Target, the putative pyridoxamine 5'-phosphate oxidase domain-containing protein of Corynebacterium phocae (possibly a single domain of it): MKPLALELVSALQLGNAIWFQRDPPFPSQVPHIFIIVGKMNDSFLCVHATSQIERSEQRIRGLCHTKDDPSKTYVVAGPEDSCLLSKTSLIDGNQVWALKAEELVEGYIKPAAGVAEPELLQRITGAIRKSDRHSPRVKKAVGSQF

Starting design, a 72-residue minibinder: DEERLRKLKGILSGYLPELKAERERLQRMLNSGESSPEELARQRAKADELIQKAFDTFGQIQELEEEMRRQQ

Co-folded model of the target and the binder:
Amino acid sequence: MKPLALELVSALQLGNAIWFQRDPPFPSQVPHIFIIVGKMNDSFLCVHATSQIERSEQRIRGLCHTKDDPSKTYVVAGPEDSCLLSKTSLIDGNQVWALKAEELVEGYIKPAAGVAEPELLQRITGAIRKSDRHSPRVKKAVGSQF
Amino acid sequence: DEERLRKLKGILSGYLPELKAERERLQRMLNSGESSPEELARQRAKADELIQKAFDTFGQIQELEEEMRRQQ
Repeated sequence: MKPLALELVSALQLGNAIWFQRDPPFPSQVPHIFIIVGKMNDSFLCVHATSQIERSEQRIRGLCHTKDDPSKTYVVAGPEDSCLLSKTSLIDGNQVWALKAEELVEGYIKPAAGVAEPELLQRITGAIRKSDRHSPRVKKAVGSQF
Repeated sequence: DEERLRKLKGILSGYLPELKAERERLQRMLNSGESSPEELARQRAKADELIQKAFDTFGQIQELEEEMRRQQ
């Protein structure tokens, strides 16, 4: 089973998503949807969606990881924007996870229902590029087909 | 139940080579730079469809394995 899971996860592409949960520093209280937004070396670049919108907005504005408006470093989207979202959610562009296939398998819960829409990916990619948390290499890799 | 599990694993094992082939084709198209945006989108959609089918099958395997574990 683990070899099949590893082979399957290794085939993930831009915009694919899984339900994922691991111990801190990951969001660990419940499973979250993790969306593949790029790849760098052997690591998938992922973002996660949270329903704790107001708390996340307050945190992001307080930390302010941009010279621009901090609200440009995250995306608020709902079911009207993506088949991946069952309710209005926040995707924090300041927090990009770099995970190898083995690490994805370790936290994998189940597949998400569908693929992130091109418009949603553009919004997420833009938010990531506005954040000063990421290297130029990460910013180039997000949104690029691999 | 054991027969169903074997069948599902067989189905998944069939999807993985096809997925690998379509991903390799997409990579060649990207590397060549000769493909139109429409051609790349079609090839990407082929790979996405296979990924969804493979993940759906994997989810069914996980559910069946959990059910079998609960019955022990």

The site comprises helical target residues (L4, A5, E7, L8, V9, A11, V105), strand residues (G15, N16, I18, P111) and loops (M1, L12 to L14, Y108, A112, A113, V115, Q145). The binder approaches it with two helices. All structures here are computer-generated, and all binding effects are predicted from them rather than measured.

Replacements are always in the binder. Each mutant is compared with the parent, the best design up to that point.

## K9L and E65L

Binding with K9L and E65L is predicted to worsen sharply. In the parent, K9 (helix 1) and E65 (helix 2) only graze target M1. The mutant yields no reliable complex, and such marginal contacts do not explain the loss. The parent is retained.

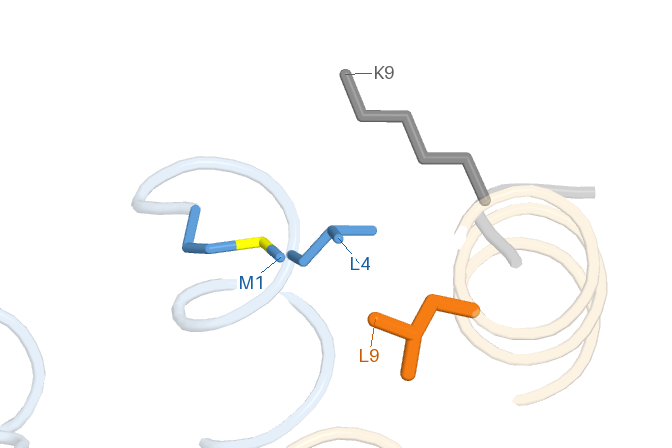
K9L near target M1 and L4, with the old side chain gray, the new one orange and target residues blue. In every panel, a dashed line is a polar contact in that particular model; the text counts only contacts that most of the models share.

## L30I

For L30I, predicted affinity is essentially flat. Both isomers lie against target Q145 from helix 1, so branching appears to matter little here. L30 stays.

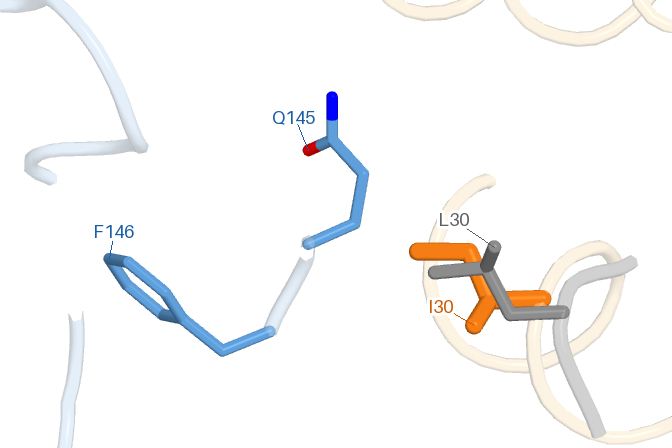
L30I beside target Q145 and F146.

## K9E and R23Q

Given K9E and R23Q, both in helix 1, the model expects improved binding. E9 rests on target L4, whereas K9 only brushed M1. The shorter Q23 still contacts target Q13, but hydrogen-bonds to the backbone of A11 instead of F146.

Elsewhere, binder Q62 gains contact with target Y108, while binder D48 and I51 lose their interactions with Q13. Neither replacement can be credited alone, and both are carried forward.

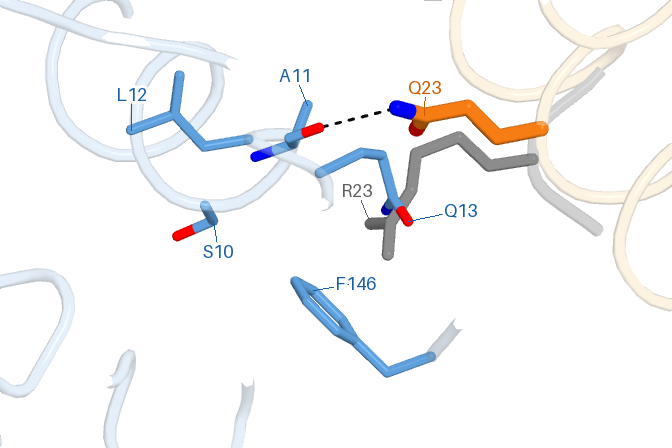
R23Q with target A11, Q13 and F146.

## I51L

Binding with I51L is predicted to improve. Both side chains contact target N16 from helix 2, so the contacts do not explain the gain. Leucine branches farther from the backbone and may suit the helix or the local space better. This mutant becomes the parent.

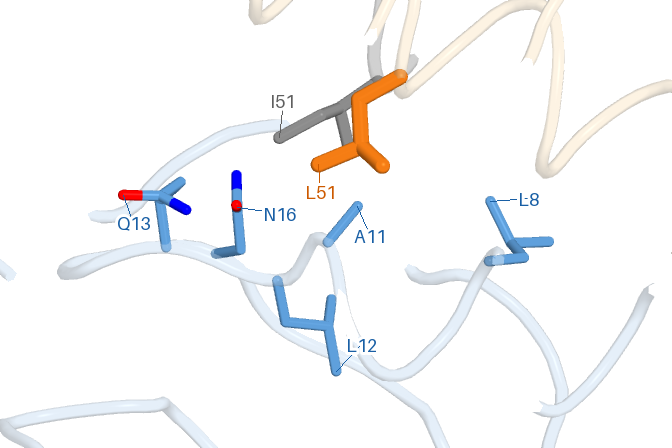
I51L among target L8, A11, L12, Q13 and N16.

## E9S and F58L

Predicted affinity stays about level with E9S and F58L. S9, like E9 in this parent, only skims target M1 and L4. In helix 2, L58 keeps the phenylalanine's contacts with target A5 and L8, loses M1 and I109, and reaches Y108.

Binder A54 settles onto target L8, while binder F55 leaves I18. A sizeable aliphatic side chain seems adequate at 58, but the parent is unchanged.

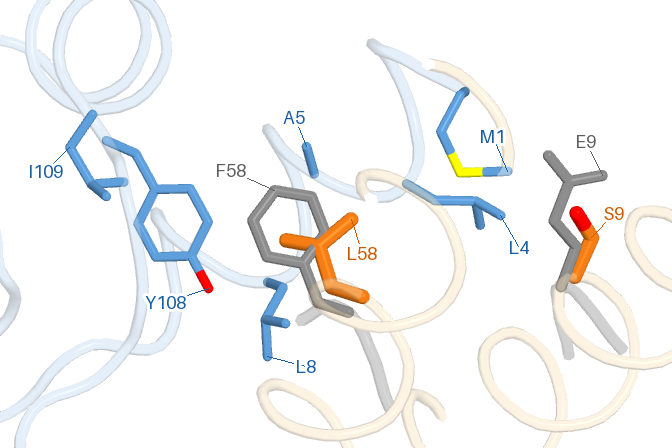
F58L and E9S near target M1, L4, A5, L8, Y108 and I109.

## F58G and Q62W

Given F58G and Q62W, expected binding is greatly diminished. Glycine gives up the ring that covered target M1, A5, L8 and I109, leaving faint contact with M1 and L8. W62 merely trades a glancing contact with I109 for one with M1. Binder Q23 shifts its packing from target Q13 to A11, and binder L51 leaves N16.

Lost nonpolar burial and a more flexible helix are plausible causes, though W62 may contribute. Both are discarded.

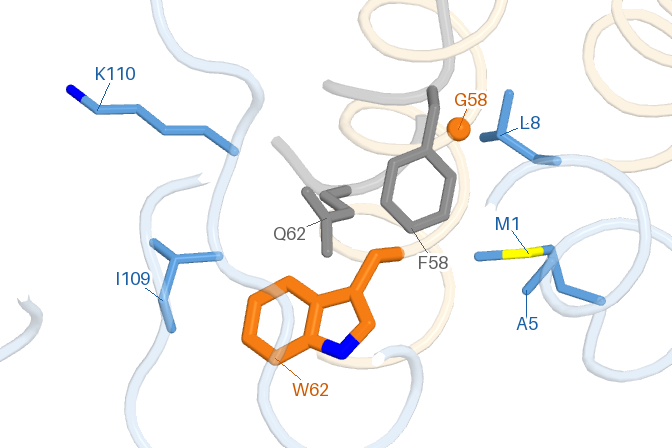
F58G and Q62W near target M1, A5, L8 and I109.

## E9G and A54I

Binding with E9G and A54I is predicted to fall steeply, and no dependable complex emerges. In the parent, E9 lightly touches target M1 and L4, and A54 of helix 2 sits near target L8. Isoleucine may crowd L8, and glycine may loosen helix 1. Neither is kept.

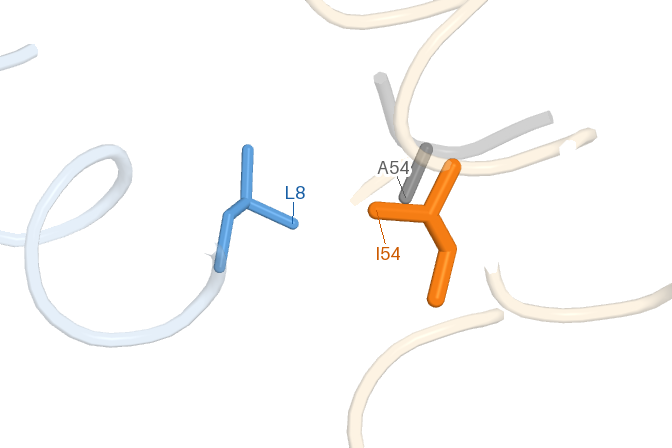
A54I beside target L8.

## L51V and Q62D

For L51V with Q62D, predicted affinity is far down. The shorter V51 scarcely reaches target N16, on which L51 rested, and D62 loses the glutamine's slight contact with I109. Both new residues also favor helices less, so reach and helix stability may each be involved. The parent stands.

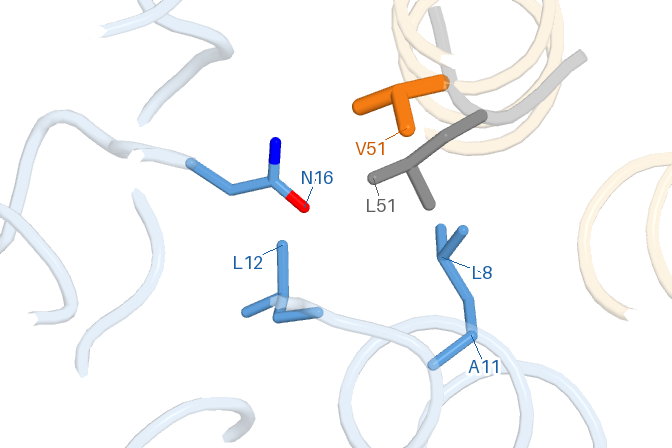
L51V near target L8, A11, L12 and N16.

## L30R

Given L30R, the model expects stronger binding. Arginine preserves the packing against target Q145 and adds a hydrogen bond to it, which neither leucine nor isoleucine can offer. That polar pairing probably accounts for the gain, which comes although binder L51 loses target N16 and binder F55 loses I18. R30 is carried forward.

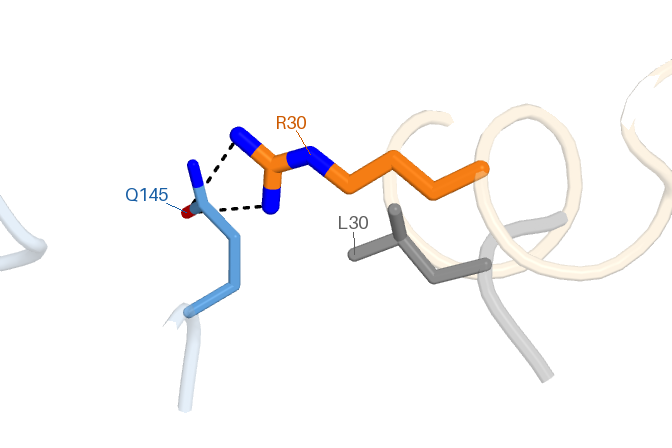
L30R beside target Q145.

## D48L and L51A

Binding with D48L and L51A is predicted to be much worse. In the parent, D48 of helix 2 lies against target V115, and L51 loosely borders L8, A11, L12 and N16. The mutant has no well-defined placement to inspect. Removing a polar group at 48 or leaving a gap at 51 could be responsible, and both replacements are dropped.

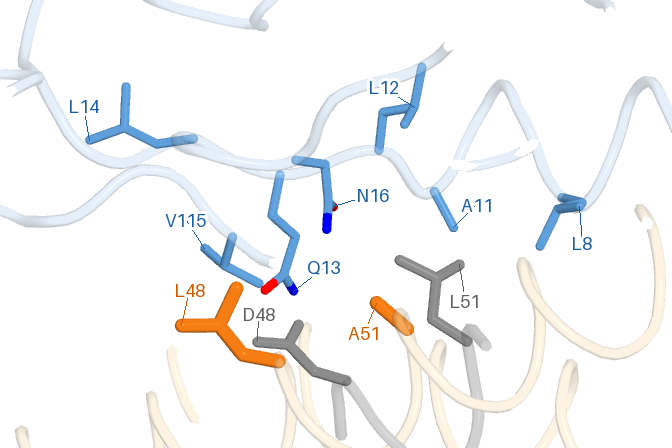
D48L and L51A near target L8, A11, L12, N16 and V115.

## S13D and F55Y

Predicted affinity drops heavily with S13D and F55Y. Position 13, in helix 1, only grazes target L4 in either form. Y55, in helix 2, keeps the phenylalanine's contacts with target L8, L12, Y108 and P111 and adds I18.

The contacts alone do not explain the loss. Burying a hydroxyl in this largely nonpolar pocket may be costly, as may a negative charge near target L4. The parent is retained.

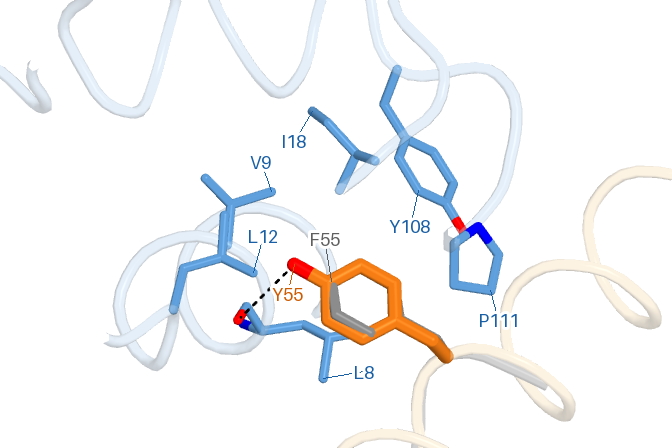
F55Y among target L8, V9, L12, I18, Y108 and P111.

## L16N

Given L16N, expected binding is diminished. From helix 1, L16 spans target L4, E7 and L8, whereas asparagine contacts only E7. A small polar side chain apparently cannot cover the target's leucines, and L16 stays.

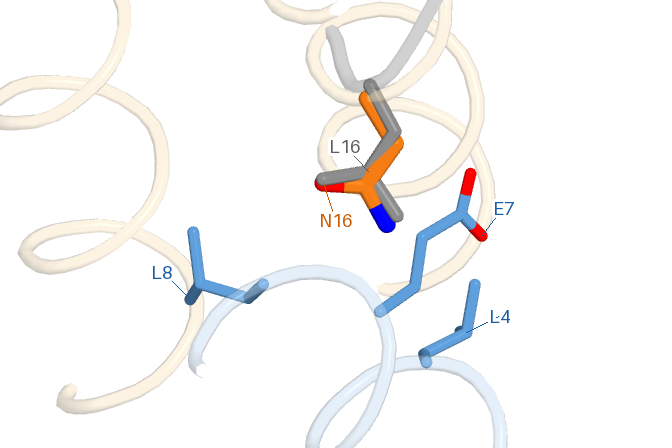
L16N facing target L4, E7 and L8.

## R30L and A54S

Binding with R30L and A54S is predicted to worsen markedly. L30 still meets target Q145 but forfeits the hydrogen bond, and binder Q23 loses contact with target Q13. S54, like alanine, only just reaches target L8.

The loss is larger than the earlier gain from L30R, suggesting that a hydroxyl beside L8 is also unfavorable. Neither replacement is adopted.

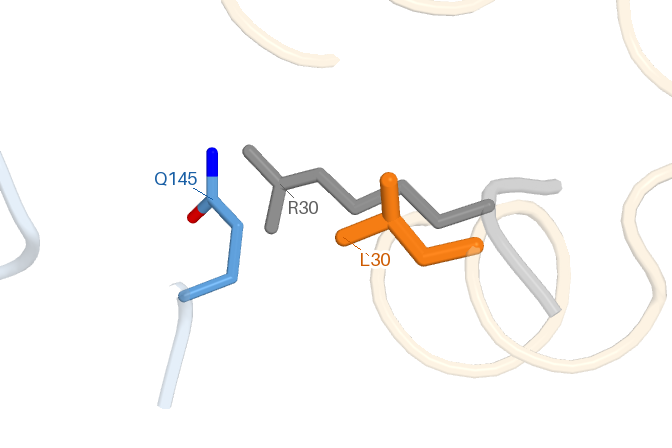
R30L beside target Q145.

## L16F

For L16F, predicted affinity is little changed. The ring covers target L4, E7 and L8 as leucine does, and binder E9 gains contact with L4. Together with L16N, this suggests that the position needs nonpolar bulk more than a particular shape. The parent keeps L16.

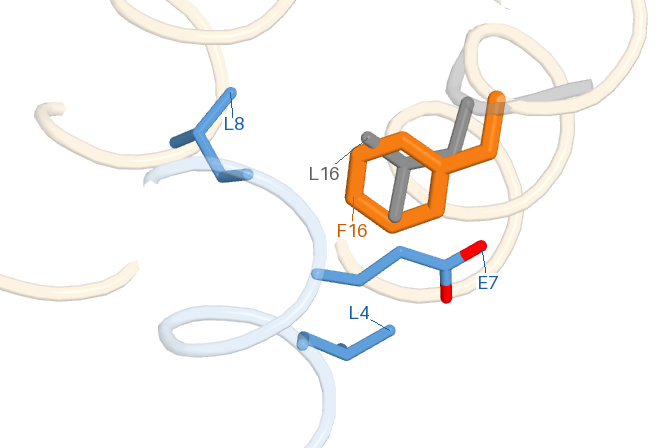
L16F facing target L4, E7 and L8.

## E9L and A54K

Given E9L and A54K, the model expects far weaker binding and finds no convincing complex. In the parent, E9 rests on target M1 and A54 lies close to L8. A long, charged lysine may not fit beside L8, but leucine at 9 also accompanied an earlier large loss, so the cause is unresolved. Both are set aside.

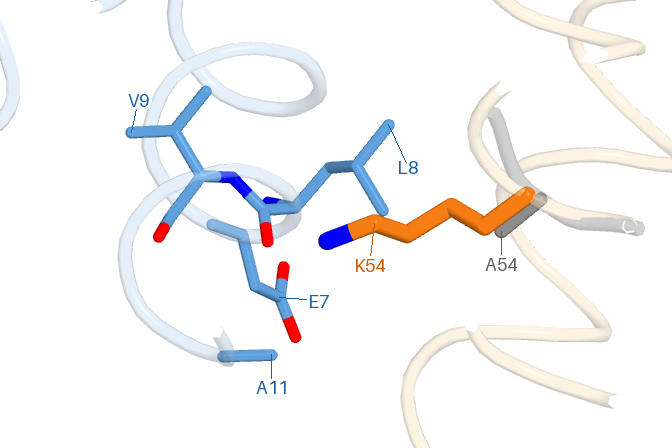
A54K, laid onto the parent's pose, with target E7, L8, V9 and A11.

## Q52Y and D56L

Binding with Q52Y and D56L, both in helix 2, is predicted to improve. Q52 only brushed target P111 and A112, whereas Y52 lies across P111, A112 and A113. L56 also meets P111, where D56 had no persistent target contact. Binder L51 regains target N16 and binder F55 reaches V9 and I18, while binder Q23 loses Q13.

Proline and alanine offer nonpolar surface that plausibly suits a ring and a leucine, although their shares of the gain are not separable. Both are carried forward.

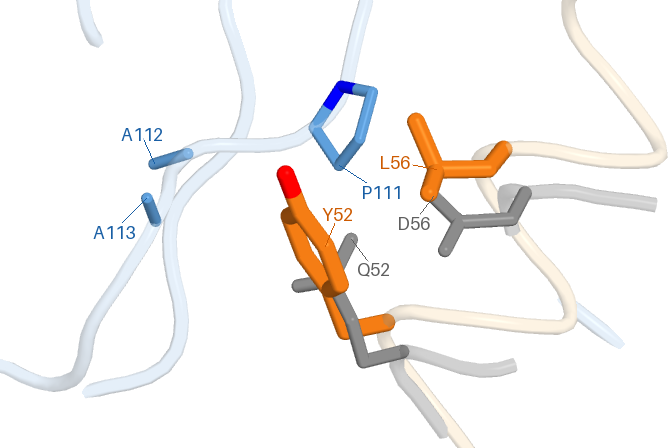
Q52Y and D56L against target P111, A112 and A113.

## P17R

Predicted affinity is roughly unaltered by P17R. Neither side chain at this helix 1 position makes lasting contact with the target. Binder E9 gains target L4, while binder S13 and L16 lose it and binder A54 loses L8. Removing the proline brings no clear benefit, and P17 stays.

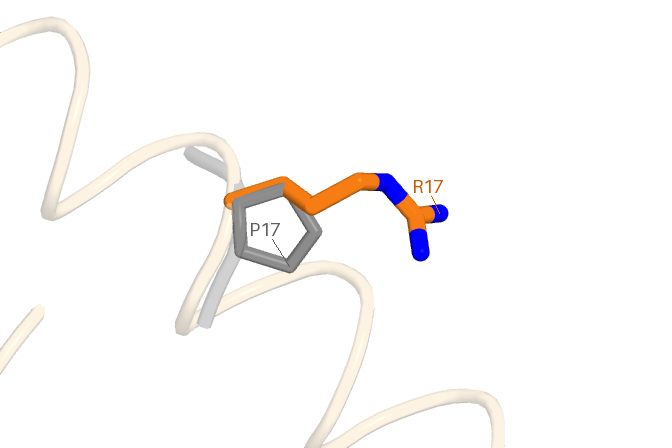
P17R, with no target residue close enough to be drawn.

## The final design

The best design carries K9E, R23Q, L30R, I51L, Q52Y and D56L. It is predicted to bind far better than the starting design, with a confidently modelled interface.

Final sequence: DEERLRKLEGILSGYLPELKAEQERLQRMRNSGESSPEELARQRAKADELLYKAFLTFGQIQELEEEMRRQQ

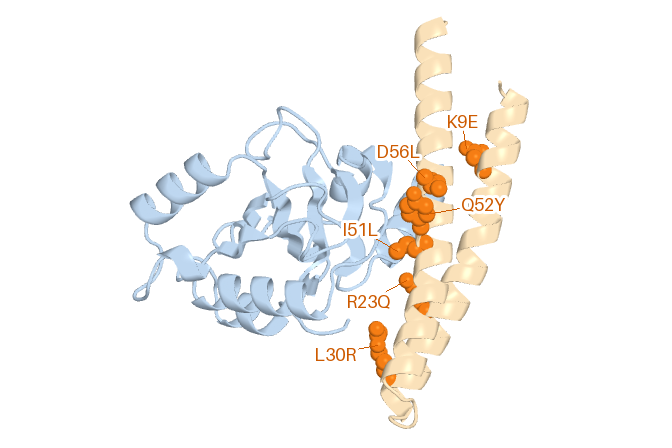
The final complex, with the target pale blue, the binder pale orange and side chains that differ from the start as orange spheres.

## What the predictions favor

The predictions favor a nonpolar core around target L4 and L8. Binder position 16 suits leucine or phenylalanine, flanked by L12 on target L4 and L19 on A11. Binder F55 occupies the pocket of target L8, V9, L12, I18, Y108 and P111, and position 58 suits phenylalanine or apparently leucine. Leucine is preferred at 51, beside target N16, and binder Y52 and L56 extend coverage to target P111 through A113.

At the rim, the predictions favor hydrogen bonds, above all from binder R30 to target Q145. Binder Q23 and R44 engage the target backbone at A11 and L14, and binder D48 pairs with N16.

The clearest thing to avoid is a small polar residue at binder position 16. Shrinking 51, stripping the side chain from 58, adding a hydroxyl at 55, and replacing A54, D48 or Q62 all accompany large predicted losses, as do leucine or glycine at 9. These were tested only in pairs, so each remains a caution rather than an isolated effect.